# Mutating a nanobody against the toxin RelE

The target is RelE, an addiction module toxin from an unclassified Quinella. The site spans its N-terminal strand, the following helices and nearby strand and loop residues.

Target sequence: MQIIPTKKFNDDVEFYIRKKKFLKIHADIKTVTDELEKGNFVGDRLEGLDLPENTAAYKVLVANSSANVGKSHGFRLIYYLAIADEIYLLAIYSKKDDIRVVSDKRIEQLIEILLRPEEE

Starting nanobody: QVQLQESGGGSVQAGGSLKLSCAASGRSLDTYDMGWFRQAPGQDREFVATILWFGSTYYADSVKGRFTISRDNAKNTGYLQMNSLKPEDTAVYYCAAADGGNLRRPRRAQYWGQGTQVTVSS

A model of the two together, with the target as the first chain:
């Protein structure tokens, strides 16, 4: 399995590092990516999304070690299992940041951007 | 703006080892992936290795088991340990960085170093 972080995901992480000072977020994320690299698709499959056949989106609960909170009050990490053994990290948000919660519509938009042909 | 500067290149006999460094300046690369590419004369630039900002690593098949990519975010620096070098490893090695996307393709790199020559003799 190949993990591919998106710019949106990296912008989210930078916000939490720079603005919220969650300096351990890289280790928290690694708890998820280690499982994904083994082929263990942790978290809950998101149902009702308009996605290509044989693909899926997931939401996984992640501890926030910097804030000393467990998975239920920590981060939500959204990832997309594409064809060809590629896993795209789409977004991450803290449960305590209601305004940063990523909607199903936004998830579909993020995936649509990934599926656009590359320009030369 | 990010500036990347490679170092550690040189000449070595087959079977030898070299360690390349890629120092970044201008900004922290905390959420950037770092990678190494190489280009032999008359060839296209080819992927060697990528390390994601959270530590996951990926290698070209031709270097797996011989090369190890690493990074030190506190020093804003990436490394490529090259062991069991072969004459076919002779190339200019380029450091690259990207903020997302698949940093296995030269087109995906946002920043490039100037390159460091590695020469492996028989």
């Amino acid at each position: 399995m190949q993990i591919i972080p998106t710019k949106k995901f990296n912008d989210d992480v930078e916000f939490y590092i720079r603005k919220k000072k969650f300096l351990k977020i890289h280790a928290d994320i690694k708890t998820v990516t280690d499982e994904l690299e083994k082929g263990n698709f942790v978290g809950d499959r998101l149902e009702g999304l308009d996605l290509p056949e044989n693909t899926a989106a997931y939401k996984v609960l992640v501890a926030n070690s910097s804030a000393n909170v467990g998975k239920s009050h920590g981060f939500r990490l959204i990832y997309y299992l594409a064809i060809a053994d590629e896993i795209y990290l789409l977004a991450i948000y803290s449960k305590k940041d209601d305004i940063r919660v990523v909607s199903d519509k936004r998830i579909e938009q993020l995936i649509e951007i990934l599926l656009r042909p590359e320009e030369e | 703006q990010v500036q990347l500067q490679e170092s550690g290149g040189g000449s070595v006999q087959a079977g030898g080892s070299l360690k390349l460094s890629c120092a970044a300046s201008g900004r922290s690369l905390d959420t950037y992936d770092m990678g190494w590419f190489r280009q032999a004369p008359g060839q296209d630039r080819e992927f060697v290795a990528t390390i994601l900002w959270f530590g996951s690593t990926y290698y070209a098949d031709s270097v797996k088991g011989r090369f190890t990519i690493s990074r030190d975010n506190a020093k804003n620096t990436g490394y490529l340990q090259m062991n069991s070098l072969k004459p076919e490893d002779t190339a200019v090695y380029y450091c690259a960085a990207a903020d997302g996307g698949n940093l296995r393709r030269p087109r995906r790199a946002q920043y490039w170093g100037q390159g460091t020559q590695v020469t492996v003799s028989s």

Numbering runs sequentially along each chain and follows no antibody scheme. All structures and binding outcomes here are computed, not measured. Each variant is built on the best design so far and compared with it.

## Phe54Leu and Asp99Lys

Q: In the binder, CDR2's Phe54 packs against target Ile3, Pro5, Thr33 and Leu89. CDR3's Asp99 forms a salt bridge with target Lys7 and hydrogen-bonds to Asn10, near Asp11. How do Phe54Leu and Asp99Lys together change predicted affinity?

A: They probably lower it greatly, and are dropped. No reliable complex emerges. Reduced packing or repulsion from target Lys7 could each be responsible.

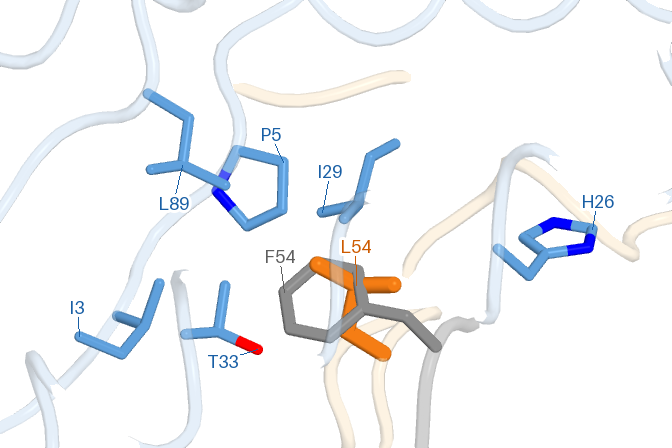
Phe54Leu near target Ile3, Pro5, Thr33 and Leu89, with the old side chain gray, the new one orange and target residues blue. Only one of the repeated predictions is pictured each time, with dashes for its possible hydrogen bonds; the text goes by what most predictions agree on, which may be fewer bonds.

## Thr31Ser and Arg107Ser

Q: CDR1's Thr31 rests on target Glu14 and makes a backbone hydrogen bond to Asn10. CDR3's Arg107 grazes target Glu118 and Glu119. Verdict on Thr31Ser with Arg107Ser?

A: Predicted to be detrimental, so neither is kept. The binding pose is uncertain, and the blame cannot be divided.

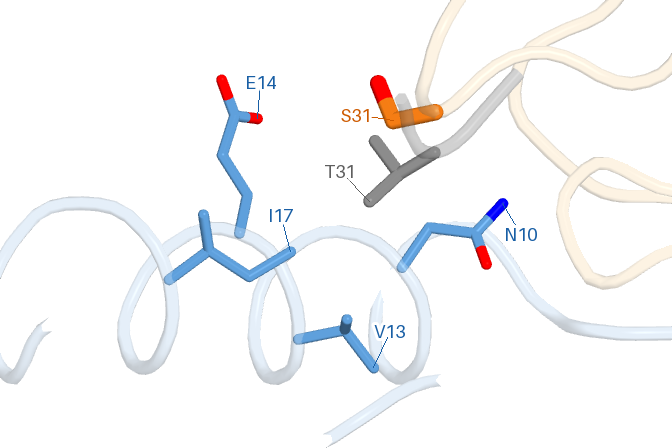
Thr31Ser near target Asn10, Val13, Glu14 and Ile17.

## Asn102Asp and Arg107Gly

Q: CDR3's Asn102 hydrogen-bonds to target Gln2 and packs against Ile4, while Arg107 lies at the interface's fringe. Do Asn102Asp and Arg107Gly impair binding?

A: No, predicted binding improves, and both are carried forward. Asp102 retains target Ile4 but loses the Gln2 bond and sits near the like-charged Glu86. Gly107 makes no lasting contact. These contacts do not explain the gain, and neither mutation can be credited alone.

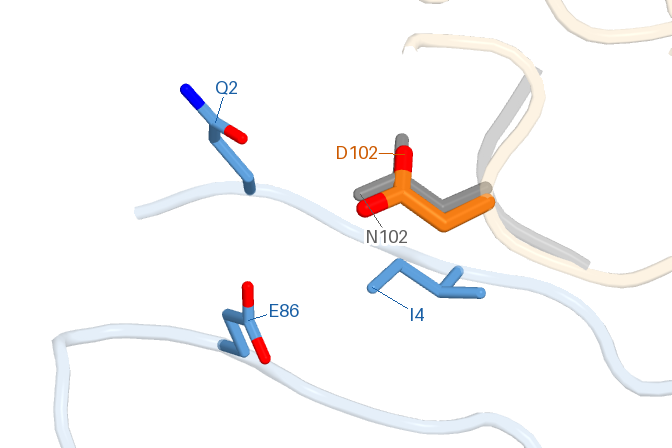
Asn102Asp near target Gln2, Ile4 and Glu86.

## Gly101Leu

Q: CDR3's Gly101 shares a backbone-to-backbone hydrogen bond with target Pro5. Tighter or looser binding after Gly101Leu?

A: Much looser, by prediction, so glycine stays. No dependable pose is found. Such a close backbone approach may leave no room for leucine, or require glycine's flexibility.

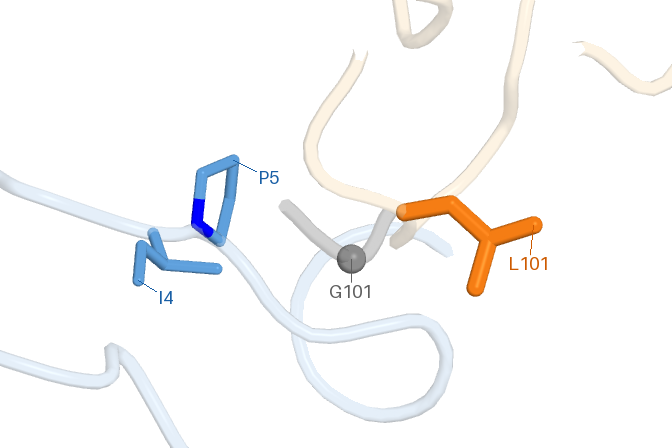
Gly101Leu near target Ile4 and Pro5.

## Leu52Ile

Q: CDR2's Leu52 packs against target Ile3 and Pro5. How does Leu52Ile change predicted affinity?

A: It probably lowers it, and leucine remains. Ile52 touches target Pro5 but misses Ile3, perhaps because it branches closer to the backbone.

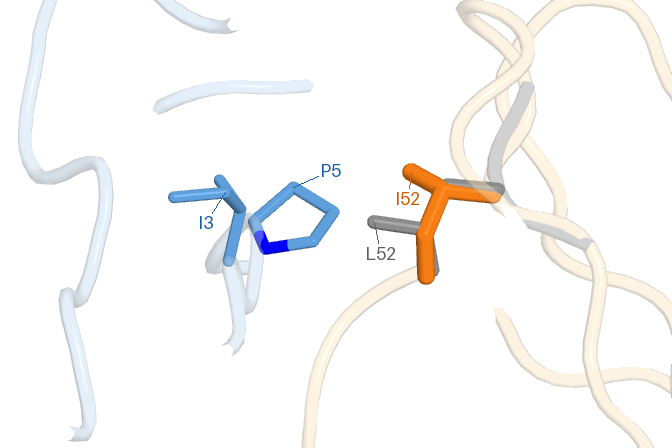
Leu52Ile near target Ile3 and Pro5.

## Leu52Asp

Q: Leu52 covers the nonpolar side chains of target Ile3 and Pro5. Verdict on Leu52Asp?

A: Predicted to be strongly detrimental, and discarded. The complex cannot be modelled with confidence. Burying a carboxylate against this hydrophobic patch would likely cost hydration without supplying a partner.

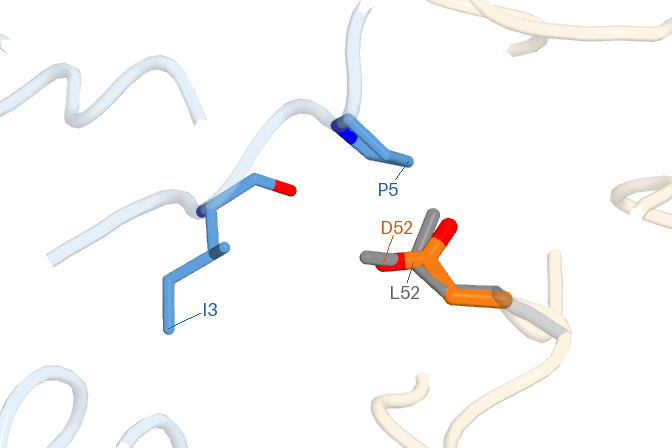
Leu52Asp near target Ile3 and Pro5.

## Tyr58Trp and Arg105Lys

Q: CDR2's Tyr58 packs against target Gln2 and hydrogen-bonds to Glu37 and the Ile3 backbone. CDR3's Arg105 forms a salt bridge with target Glu118. Do Tyr58Trp and Arg105Lys impair binding?

A: Yes, predicted binding is severely impaired, and both are dropped. Trp58, lacking the hydroxyl, keeps only the packing on target Gln2, while Lys105 finds no stable partner. Either loss could matter.

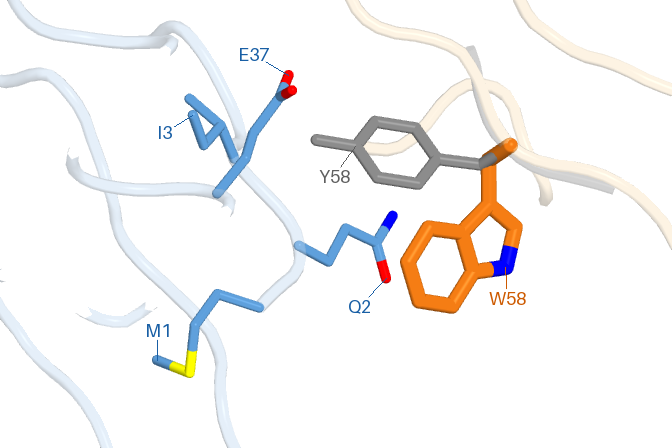
Tyr58Trp near target Met1, Gln2, Ile3 and Glu37.

## Trp53Gln

Q: CDR2's Trp53 lies against target Phe9, Asn10, Val13, His26 and Ile29, hydrogen-bonding to Asn10. Tighter or looser binding after Trp53Gln?

A: Tighter in the model, making this the best design so far. Gln53 hydrogen-bonds to target Asn10 and His26 and packs against Val13 and His26. Binder Asp30 gains a salt bridge with target Arg18, and binder Thr31 packs on Glu14. Target Asn10 now bonds to binder Asp33 instead of Thr31 and Asp99. A slimmer polar side chain may let the loops settle more favorably.

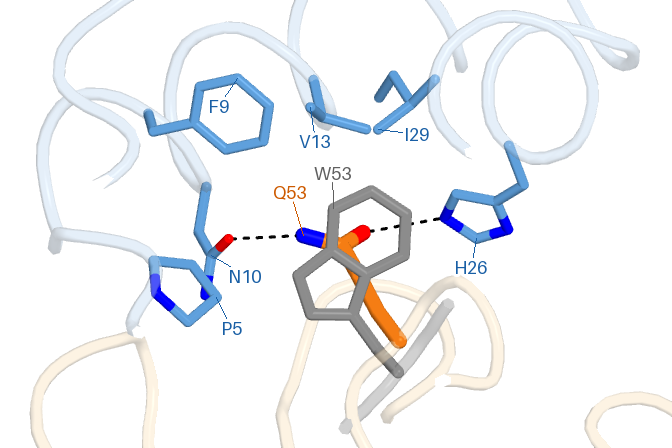
Trp53Gln near target Pro5, Phe9, Asn10, Val13, His26 and Ile29.

## Gln53Tyr

Q: Gln53 links target Asn10 and His26 and touches Val13. How does Gln53Tyr change predicted affinity?

A: It probably raises it, and tyrosine is kept. Tyr53 packs against target Pro5, Asn10, Val13 and His26, retaining the hydrogen bond to Asn10. Binder Thr31 now reaches target Val13, and binder Asp99 replaces Asp33 in bonding to Asn10. Tyrosine seems to combine packing and hydrogen bonding without tryptophan's bulk.

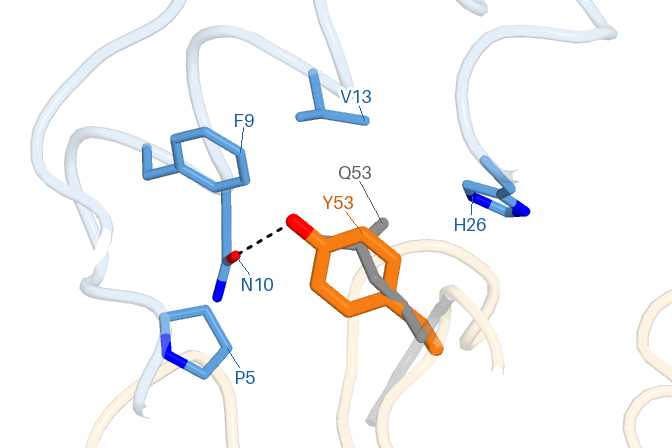
Gln53Tyr near target Pro5, Phe9, Asn10, Val13 and His26.

## Thr31Ser

Q: Thr31 now packs against target Val13 and Glu14. Verdict on Thr31Ser alone?

A: Predicted to be strongly detrimental, so threonine stays. Ser31 only brushes target Asn10 and Glu14, although binder Tyr53 gains a backbone hydrogen bond with His26. Threonine's methyl group likely supplies packing against the helix that serine cannot.

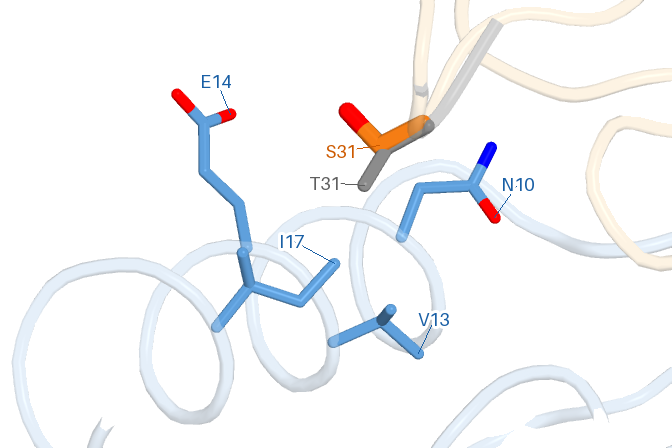
Thr31Ser near target Asn10, Val13, Glu14 and Ile17.

## Leu52Met

Q: Leu52 still rests on target Ile3 and Pro5. Does Leu52Met impair binding?

A: Yes, predicted binding suffers badly, and the mutation is dropped. Met52 keeps target Pro5 but loses Ile3, as isoleucine did. Shape appears to matter as well as hydrophobicity.

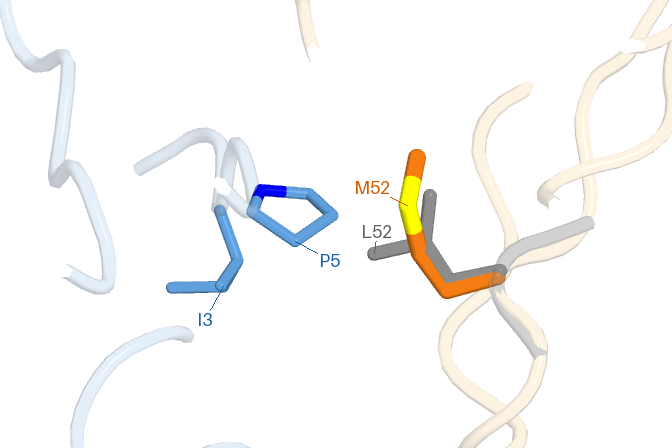
Leu52Met near target Ile3 and Pro5.

## Tyr53Asp

Q: Tyr53 covers target Pro5, Val13 and His26 and hydrogen-bonds to Asn10. Tighter or looser binding after Tyr53Asp?

A: Far looser, by prediction, so tyrosine remains. No trustworthy pose results. Since glutamine suits this site, the likely problem is aspartate's charge or short reach rather than polarity itself.

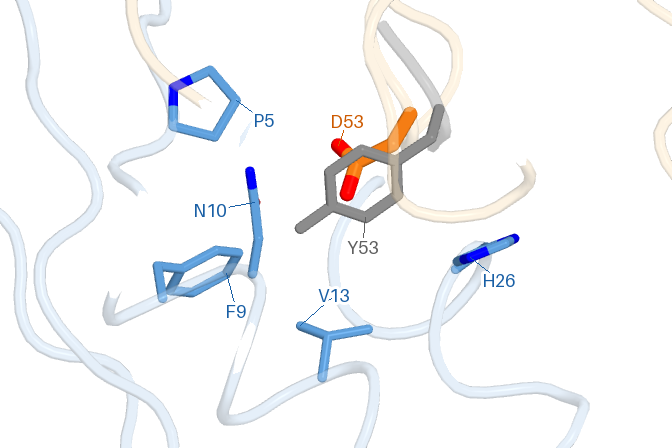
Tyr53Asp laid onto the earlier design's pose, near target Pro5, Phe9, Asn10, Val13 and His26.

## Gly100His

Q: CDR3's Gly100 lightly touches target Pro5, Thr6, Lys7 and Asn10. How does Gly100His change predicted affinity?

A: It probably lowers it sharply, and glycine is retained. His100 packs against target Thr6 and Lys7, while binder Asp99 trades its side-chain hydrogen bond to Asn10 for a backbone one and moves away from Asp11. The added bulk may displace the loop, outweighing the new packing.

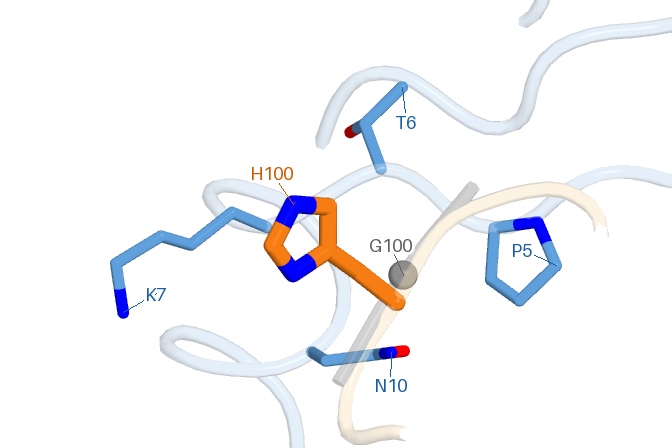
Gly100His near target Pro5, Thr6, Lys7 and Asn10.

## Leu52Ala

Q: Leu52 spans target Ile3 and Pro5. Verdict on Leu52Ala?

A: Predicted to be detrimental, and not kept. Ala52 makes no persistent contact. Binder Phe54 loses its packing on target His26 and binder Tyr58 its bond to Glu37, though binder Thr31 regains a backbone bond to Asn10. Leucine may help position CDR2. The contacts do not explain why alanine costs less than methionine.

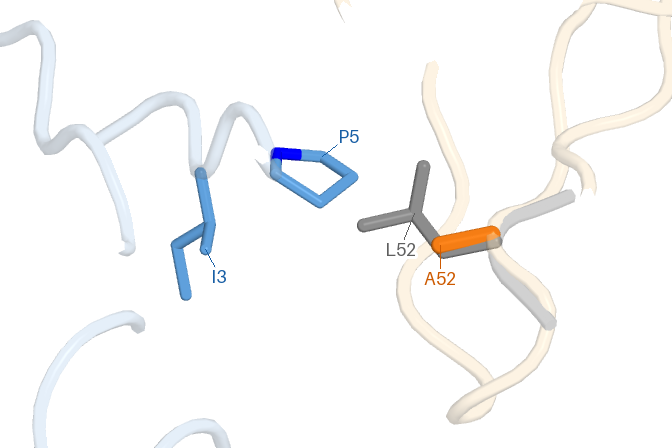
Leu52Ala near target Ile3 and Pro5.

## Arg27Ala

Q: CDR1's Arg27 forms a salt bridge with target Glu14. Does Arg27Ala impair binding?

A: Yes, predicted binding is impaired, so arginine stays. Ala27 has no lasting contact, and binder Tyr53 slips off target Val13. Binder Thr31 gains packing and a backbone bond at target Asn10, and binder Asp99 packs on Lys7, but these apparently cannot replace the salt bridge.

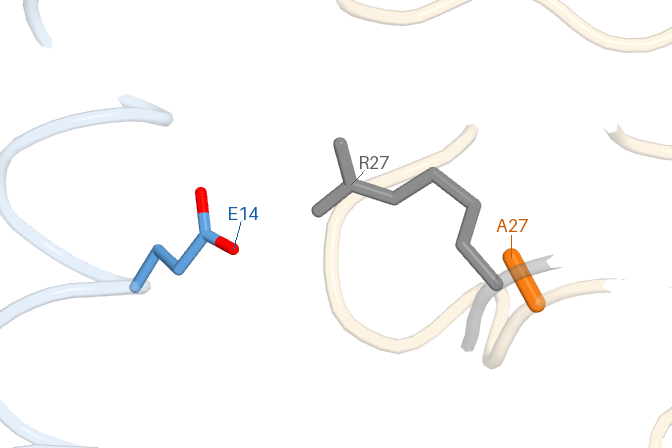
Arg27Ala near target Glu14.

## The resulting design

The best design overall carries Trp53Tyr, Asn102Asp and Arg107Gly. Its interface is modelled with confidence, and its predicted binding is far better than the starting nanobody's.

Final sequence: QVQLQESGGGSVQAGGSLKLSCAASGRSLDTYDMGWFRQAPGQDREFVATILYFGSTYYADSVKGRFTISRDNAKNTGYLQMNSLKPEDTAVYYCAAADGGDLRRPGRAQYWGQGTQVTVSS

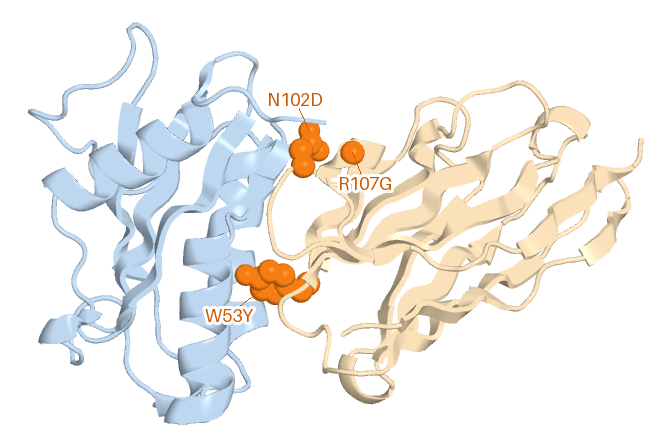
The final complex, with the target pale blue, the binder pale orange and side chains that differ from the start as orange spheres.

## What this target wants from a binder

The predictions favor closely fitted hydrophobic packing around target Ile3 and Pro5, with leucine preferred at binder position 52. Binder Phe54 extends this packing, and Tyr58 bonds to target Glu37 and the Ile3 backbone, though neither is tested alone.

Against the target helices, the predictions favor an uncharged side chain at binder position 53 that both packs and hydrogen-bonds to Asn10, with tyrosine ahead of glutamine and then tryptophan. Binder Thr31 supplies packing on target Val13 and Glu14. Complementary charges line the site: binder Arg27, Asp30, Asp99 and Arg104 pair with target Glu14, Arg18, Lys7 and Glu86, respectively, with only Arg27 tested individually. In CDR3, Asp102 and Gly107 are supported only as a pair.

The predictions argue against aspartate at binder positions 52 and 53, other replacements tried for Leu52, trimming Thr31 or Arg27, and bulky side chains in place of Gly100 or Gly101, where the loop runs close to the target.